Researcher: A proline in a loop near the target's C-terminus lies against several side chains of the starting design, a 65-residue minibinder. The target is a putative ATP-dependent zinc protease domain-containing protein from Hyphomicrobiales.

The target sequence is: MKKRVPRSKRLDGREIGWREHVALPELGIASMRAKIDTGARTSALNTDHMERFERNGQHWISFTLPAAGRRSKVRYEAQLEDVRNIKNTGGVAETRPIIKTTMILGKRAWVIEISLADRENMKFDMIVGRTAIRTQRLIVNPGRSYLAGEPIGPAPLESNET

The starting binder is: QIELLFFDENDSPEVAELVKKAKEFLREQGVTKARAFVFKDKNGKPYLLVFYLDKDGKYKVKRIR

This is the structural model for those sequences.
């Protein structure tokens, strides 16, 4: 009998790998790969065709998502939460819009801040930063991948049994 | 009969009222199954995010307060 309990279960499901699948349901993303990056304070999402606009005296941003294959020309809109200077690895400050949205990782769902990158050459289009990790008290295992499994989504349309 | 599936179920009366509202919404959408998460706002008041597939099979989220 195997005595070892997976670390994620012993830690109340708080252990995750250095990369995971996440959902951003309000952006129509049921699953995408994300790098879990404790070196980044703020999470990041690579985007395309960003446009700021005003609605009822409030600042908003619209954009499309670059890595959807041929999935969608849909423009997403979110209220602009902030504009923040974020330094890349080379120390160069870059001004990015910040939005709030729901992220799902495994069976956990919470609201996070995401900085929007404009068509950057990113190996992962989604980066989960330190603030999001800390908010859920997650533990990152740098030697493991996809410990949380597929992010939980809507109930499947399995059958019409009553 | 509308089935609302929770991952961390909470039996508080406030959540029970939100479940009723969520089922009314899902009924209006013609949806019989959905998943939900319970959140608290900045004032500690609970709300739901209800995850469902619409009639076109598209993933949707509804906030219930």
């Amino acid at each position: 009998m195997k005595k070892r309990v997976p670390r994620s279960k012993r830690l109340d499901g708080r252990e995750i790998g250095w990369r995971e699948h996440v959902a951003l349901p309000e952006l129509g993303i049921a699953s995408m790969r994300a790098k879990i990056d404790t070196g980044a304070r703020t999470s990041a999402l690579n985007t395309d065709h960003m446009e700021r606009f005003e609605r009822n005296g409030q600042h908003w941003i619209s954009f499309t998502l670059p890595a959807a294959g041929r999935r969608s020309k849909v423009r997403y809109e979110a209220q602009l939460e902030d504009v923040r200077n974020i330094k890349n690895t080379g120390g160069v400050a870059e001004t990015r819009p910040i939005i709030k949205t729901t992220m799902i990782l495994g069976k956990r769902a919470w609201v996070i801040e995401i900085s929007l990158a404009d068509r950057e050459n990113m190996k992962f289009d989604m980066i989960v930063g330190r603030t999001a990790i800390r908010t859920q008290r997650l533990i990152v295992n740098p030697g493991r991948s996809y410990l949380a499994g597929e992010p939980i989504g809507p109930a499947p349309l399995e059958s019409n049994e009553t | 009969q509308i089935e609302l599936l929770f991952f961390d179920e909470n039996d508080s009366p406030e959540v029970a009222e939100l479940v009723k509202k969520a089922k009314e919404f899902l009924r209006e959408q013609g949806v019989t199954k959905a998943r939900a998460f319970v959140f608290k706002d900045k004032n500690g008041k609970p709300y739901l995010l209800v995850f469902y597939l619409d009639k076109d099979g598209k993933y949707k989220v509804k906030r219930i307060r």

How do they meet?

Modeller: That proline is Pro154. The binder lays three strands across its loop, the target's helical Pro25 and Glu26, and strand residues including Thr102, Ile104 and Ala109. All structures and binding effects here come from calculation, not experiment. Each mutant is compared with the template, meaning the best design so far.

Researcher: What does lysine 33 to tyrosine do, on the binder's second strand?

Modeller: Predicted affinity is lower. Lys33 rests against the target's Ala155, whereas the mutant cannot be placed reliably. A flexible, charged side chain may suit this loop better than a rigid ring.

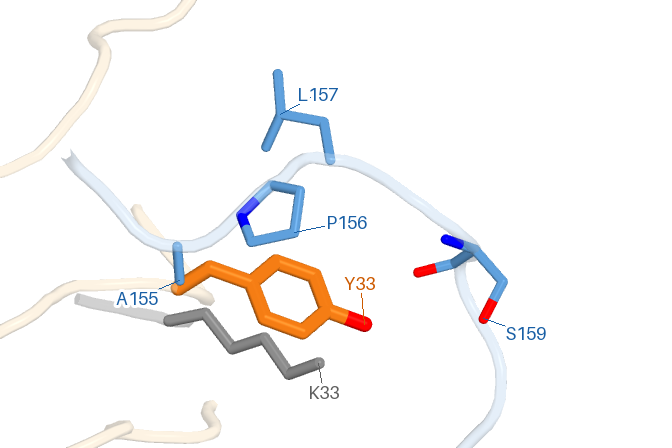
Lysine 33 to tyrosine, overlaid on the template's pose, with the old side chain gray, the new one orange, and the target's Ala155, Pro156, Leu157 and Ser159 blue. Throughout, dashed lines are the polar contacts of just the one model drawn; the discussion ignores those that don't recur across predictions.

Researcher: And arginine 35 to glutamate, on the same strand?

Modeller: Computed binding goes down sharply. Arg35 lies against the target's Ile152 and Pro154 and hydrogen bonds to the backbone of Gly153. The mutant has no dependable pose, but glutamate cannot donate a hydrogen bond, and its negative charge may sit poorly beside backbone carbonyls.

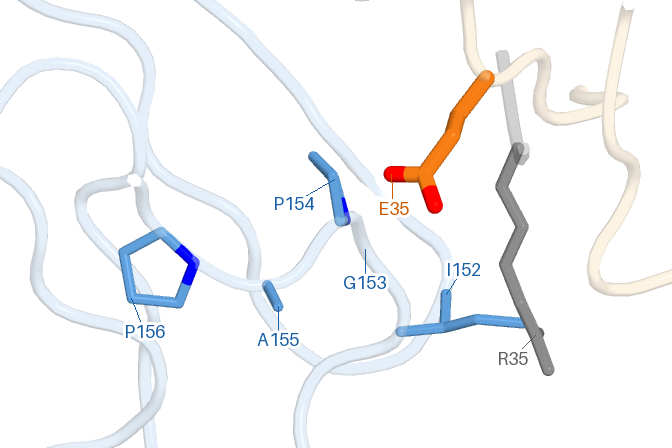
Arginine 35 to glutamate, beside the target's loop from Ile152 to Pro156.

Researcher: What about phenylalanine 39 to glutamate on the second strand, together with valine 61 to phenylalanine on the fourth?

Modeller: The pair is disfavored by the calculation. In the template, Phe39 contacts the target's Ala109 and Trp110, and Val61 meets its Pro25. The mutant's placement is uncertain. Charge on a nonpolar patch or excess bulk could be responsible, and the two cannot be separated.

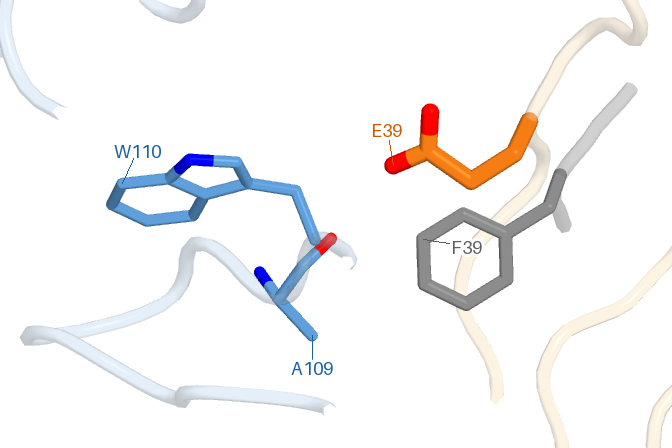
Phenylalanine 39 to glutamate, with the target's Ala109 and Trp110.

Researcher: How does phenylalanine 51 to leucine fare, on the third strand?

Modeller: The predicted effect is positive, and this mutant becomes the template. Phe51 touches the target's Pro25, Ile104 and Pro154, while leucine keeps only Pro154. Elsewhere, the binder's Lys33 gains a salt bridge to the target's Glu158. Perhaps the smaller hydrophobic side chain lets the sheet settle more comfortably.

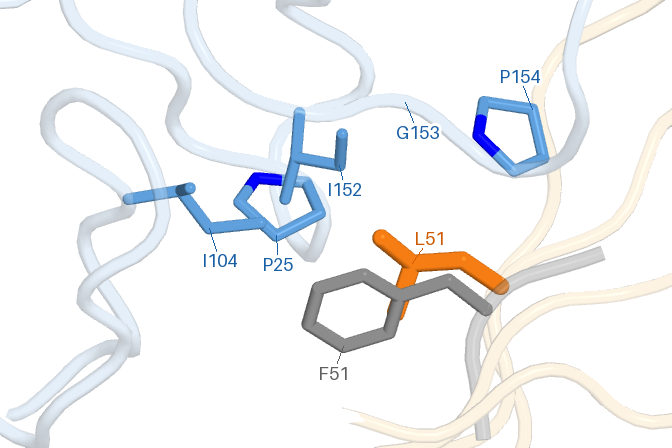
Phenylalanine 51 to leucine, among the target's Pro25, Ile104, Ile152, Gly153 and Pro154.

Researcher: What happens with tyrosine 47 to arginine, also on the third strand?

Modeller: It is predicted to destabilize the complex. Tyr47 only grazes the target's Val111, and arginine finds no lasting partner. The binder's Phe37 and Leu51 pick up the target's Arg108 and Gly153, respectively, but its Phe39 loses Thr102 and Ala109, so the cost may be indirect.

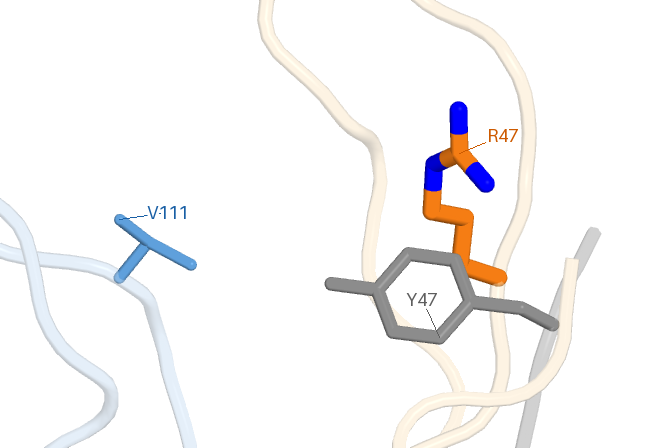
Tyrosine 47 to arginine, near the target's Val111.

Researcher: And valine 61 to methionine?

Modeller: Predicted affinity is lower. Both side chains touch the target's Pro25 and Glu26, so the contacts do not explain the difference. Methionine may simply be longer than this spot comfortably allows.

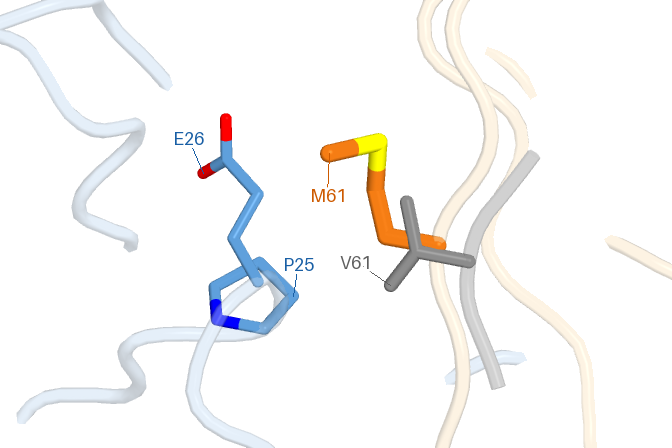
Valine 61 to methionine, against the target's Pro25 and Glu26.

Researcher: What does phenylalanine 37 to tyrosine do, on the second strand?

Modeller: The predicted effect is negative. The ring stays on the target's Ala109 and adds contact with Lys107, including a hydrogen bond to its backbone. However, the binder's Lys33 loses its salt bridge to Glu158. The new bond may not repay that loss and the cost of stripping water from the hydroxyl.

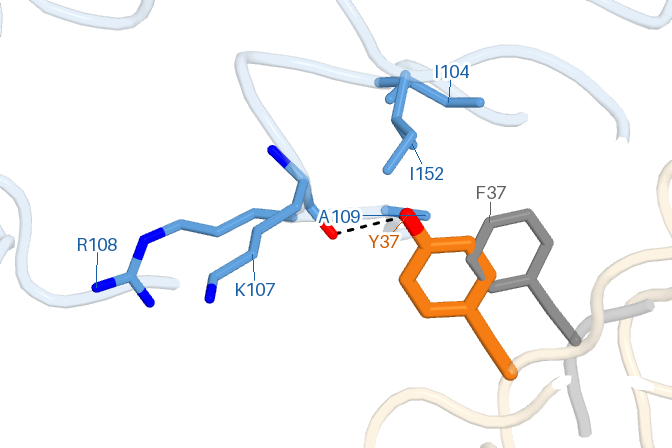
Phenylalanine 37 to tyrosine, with the target's Ile104, Lys107, Arg108, Ala109 and Ile152.

Researcher: What about arginine 35 to asparagine?

Modeller: Computed binding goes up sharply, making this the template. Asparagine keeps the target's Ile152 contact and the hydrogen bond to the Gly153 backbone, and touches Ala155 in place of Pro154. The binder's Lys33, Leu49 and Leu51 gain packing against the target's Glu158, Glu26 and Gly153, respectively, while its Val61 leaves Glu26. A short, neutral amide plausibly satisfies the loop backbone with less bulk to accommodate.

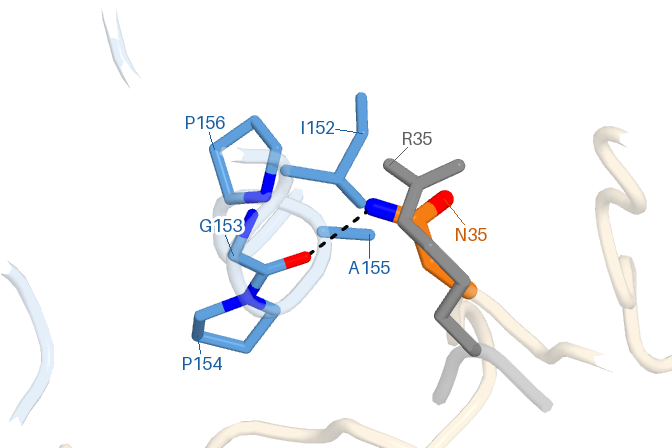
Arginine 35 to asparagine, beside the target's loop from Ile152 to Pro156.

Researcher: And phenylalanine 39 to leucine together with valine 61 to alanine?

Modeller: The pair is predicted to stabilize the complex, and both replacements enter the template. Phe39 spans the target's Thr102, Ala109, Trp110 and Val111, whereas leucine retains just Ala109. Ala61 keeps the target's Pro25 and adds Glu26. The binder's Leu51 now reaches Pro25 and Ile104 on the target, and its Tyr59 reaches Gly28. Smaller side chains may let the sheet sit closer, though neither replacement can be credited alone.

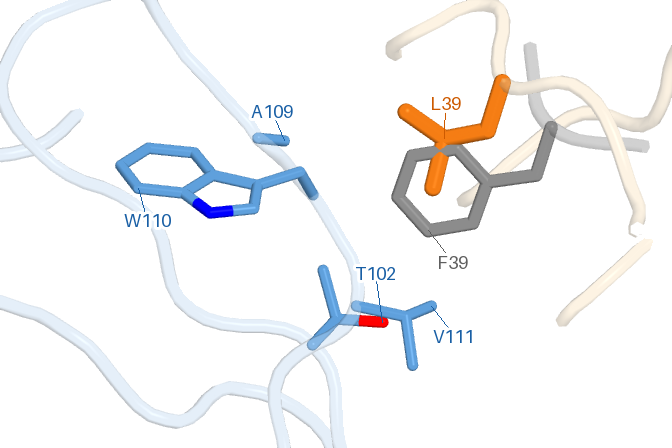
Phenylalanine 39 to leucine, with the target's Thr102, Ala109, Trp110 and Val111.

Researcher: How does phenylalanine 7 to tyrosine fare, in a binder loop?

Modeller: Predicted affinity is about the same, so the template keeps Phe7. Tyrosine preserves the contact with the target's Ile152 and adds Lys107, without evident benefit.

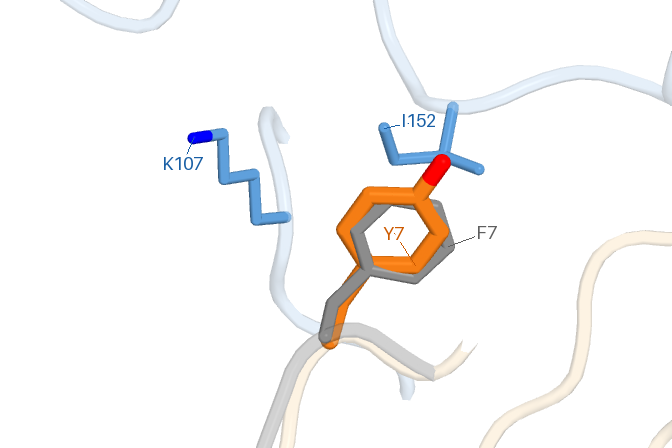
Phenylalanine 7 to tyrosine, near the target's Lys107 and Ile152.

Researcher: What about leucine 53 to glutamate, on the third strand?

Modeller: The predicted effect is neutral, and Leu53 stays. Leucine lies along the target's Pro154, Pro156 and Leu157, while glutamate meets only Pro154. Those outer contacts seem to contribute little.

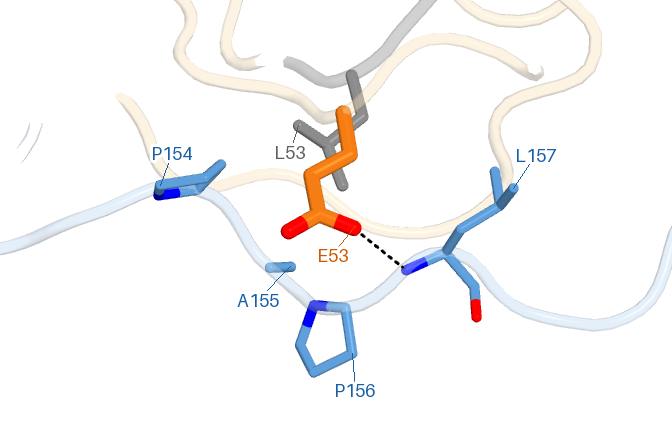
Leucine 53 to glutamate, alongside the target's Pro154 to Leu157.

Researcher: And its neighbor, tyrosine 52 to phenylalanine?

Modeller: Computed binding is essentially unchanged, and the template stands. Either ring merely brushes the target's Pro154, suggesting that the hydroxyl has little role at the interface.

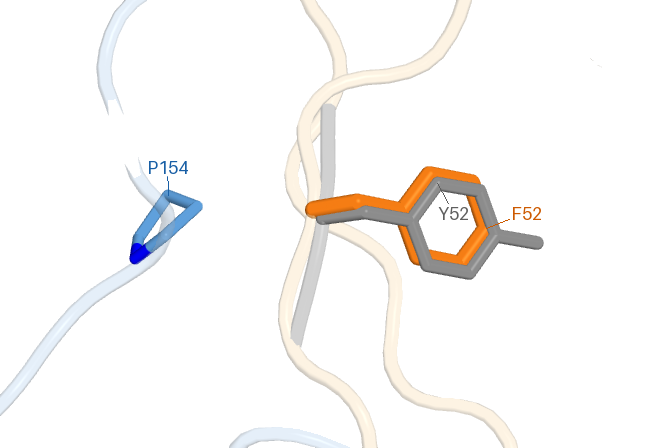
Tyrosine 52 to phenylalanine, near the target's Pro154.

Researcher: What does leucine 53 to isoleucine do?

Modeller: It is neither favored nor disfavored by the calculation, and is not adopted. Like glutamate, isoleucine keeps the target's Pro154 and gives up Pro156 and Leu157. Such different side chains faring alike suggests a tolerant position.

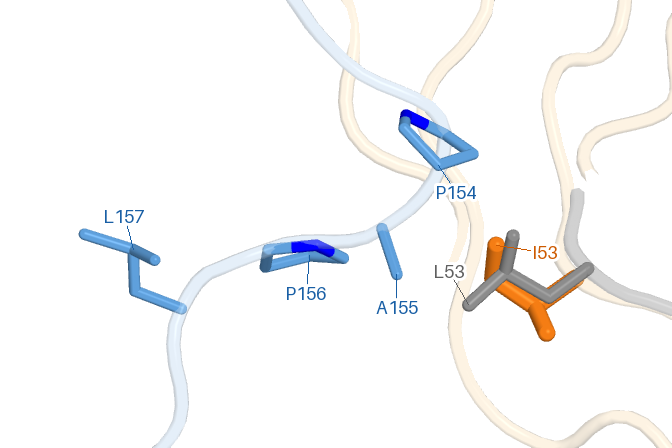
Leucine 53 to isoleucine, alongside the target's Pro154 to Leu157.

Researcher: What happens with phenylalanine 7 to tryptophan?

Modeller: Predicted affinity hardly moves, leaving the template as it is. The larger ring reaches the target's Lys107 as well as Ile152, but the extra aromatic surface brings no apparent reward.

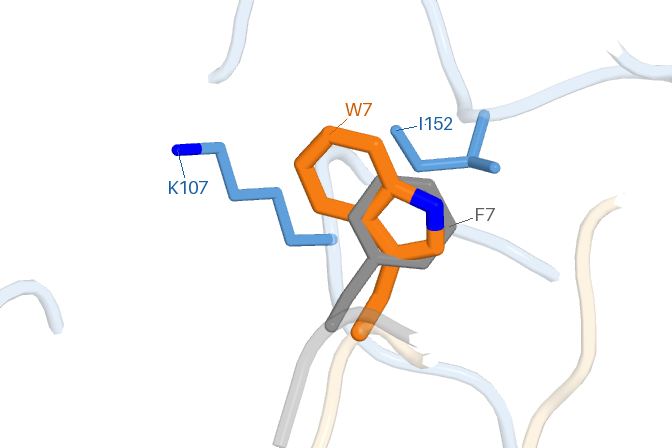
Phenylalanine 7 to tryptophan, with the target's Lys107 and Ile152.

Researcher: And phenylalanine 7 to proline?

Modeller: The predicted effect is again neutral, so Phe7 remains. Proline still touches the target's Ile152, which suggests that this contact needs no aromatic ring.

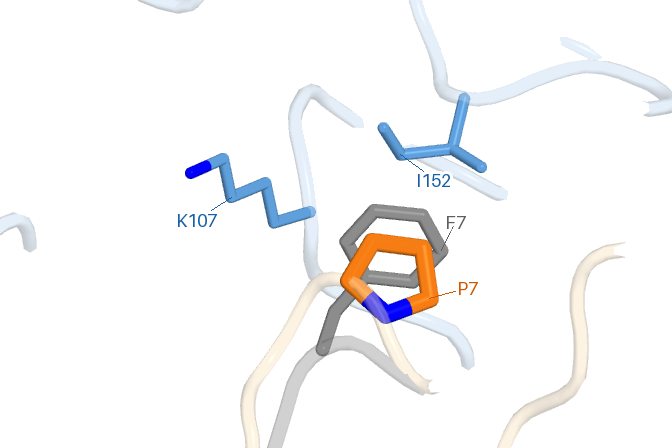
Phenylalanine 7 to proline, beside the target's Lys107 and Ile152.

Researcher: What about leucine 51 to glutamate, combined with arginine 63 to lysine on the fourth strand?

Modeller: Predicted affinity is far lower. In the template, Leu51 nestles among the target's Pro25, Ile104, Ile152, Gly153 and Pro154, and Arg63 forms a salt bridge with its Glu26. Neither new side chain holds a stable contact. The binder shifts, its Asn35 and Phe37 both losing the target's Ile152, and Phe37 also losing Lys107. A charge in the hydrophobic center is a likely cause, but the lysine may share the blame.

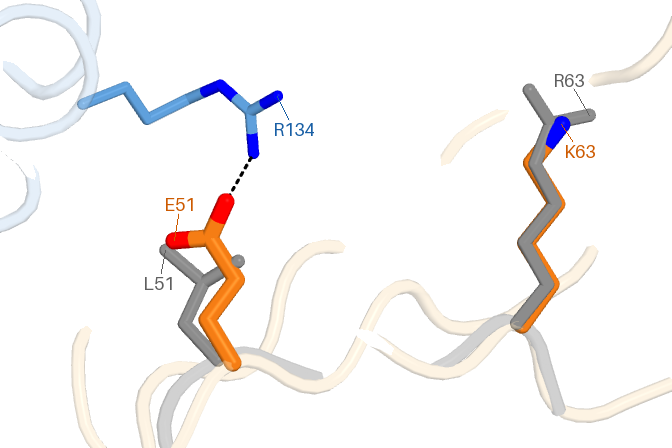
Leucine 51 to glutamate and arginine 63 to lysine, with the template overlaid on the mutant's pose and the target's Arg134 drawn.

Researcher: How does phenylalanine 7 to methionine fare?

Modeller: Computed binding stays about level, and the template is retained. Methionine keeps the target's Ile152 and gains Lys107, while the binder's Phe37 loses its own contact with that lysine.

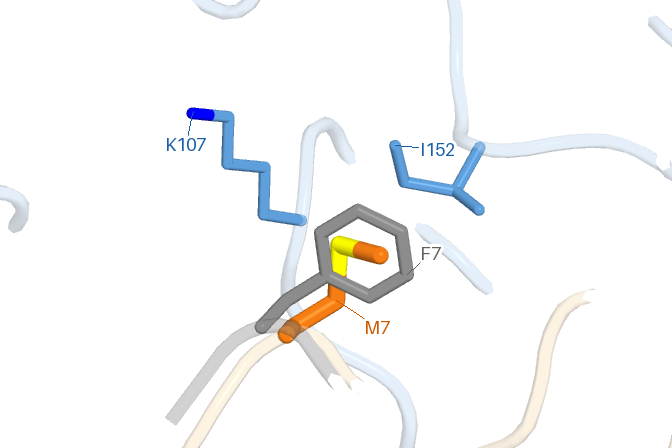
Phenylalanine 7 to methionine, near the target's Lys107 and Ile152.

Researcher: And leucine 51 to alanine?

Modeller: It is disfavored by the calculation. Alanine only skims the target's Pro25 and gives up leucine's contacts with Ile104, Ile152, Gly153 and Pro154. The binder's Leu39 gains the target's Trp110, but its Phe37 loses Lys107. A methyl group probably underfills a space that leucine fits better than phenylalanine does.

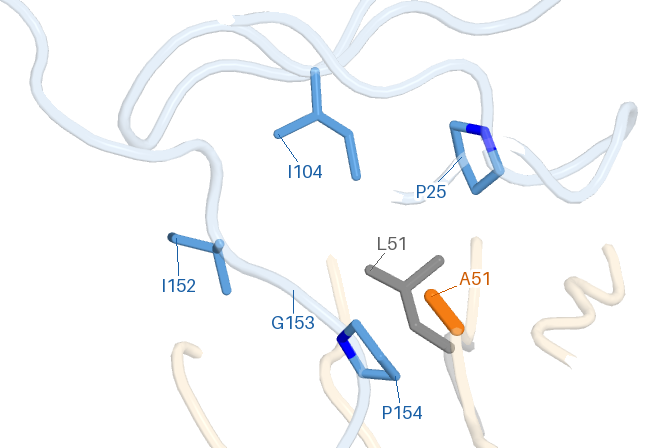
Leucine 51 to alanine, among the target's Pro25, Ile104, Ile152, Gly153 and Pro154.

Researcher: Which design comes out best overall?

Modeller: It is the template carrying arginine 35 to asparagine, phenylalanine 39 to leucine, phenylalanine 51 to leucine and valine 61 to alanine. Its predicted affinity is far higher than the starting design's, and its interface is modelled with confidence.

Its sequence is: QIELLFFDENDSPEVAELVKKAKEFLREQGVTKANAFVLKDKNGKPYLLVLYLDKDGKYKAKRIR

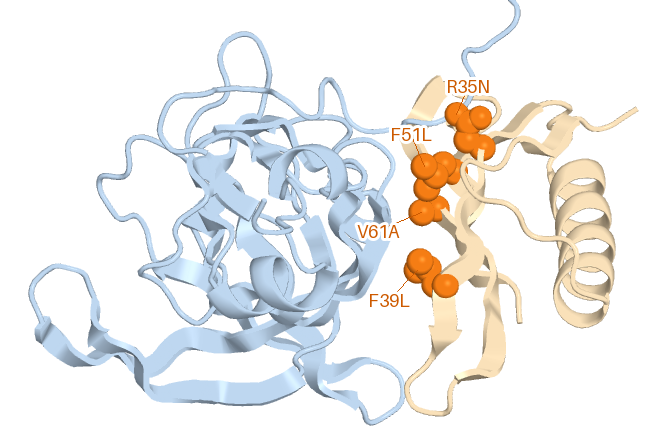
The whole final complex, with the target pale blue, the binder pale orange, and side chains that differ from the start as orange spheres.

Researcher: So what does this target want from a binder?

Modeller: The predictions favor a sheet with moderately sized hydrophobic side chains facing the target's Pro25, Ile104, Ile152 and Pro154. At the central binder position, 51, leucine does better than phenylalanine or alanine. At 35, they favor a compact hydrogen bond donor, asparagine, for the target's Gly153 backbone. Phenylalanine is preferred to tyrosine at 37, and leucine at 39 with alanine at 61 is favored as a pair.

Around that center, the binder's Tyr59 covers the target's Pro25, Gly28 to Ala30 and Pro154, its Leu49 meets Glu26 and Thr102, and its Arg63 pairs with Glu26, though no mutant isolates their contributions. Binder positions 7, 52 and 53 tolerate the replacements tried, with no predicted gain.

The calculations argue against glutamate at 35, tyrosine at 33, arginine at 47 and methionine at 61. Acidic side chains at 39 and 51 and a ring at 61 also look unwise, although that evidence comes from double mutants. Overall, the predictions favor side chains that fit closely over ones that merely reach more of the target.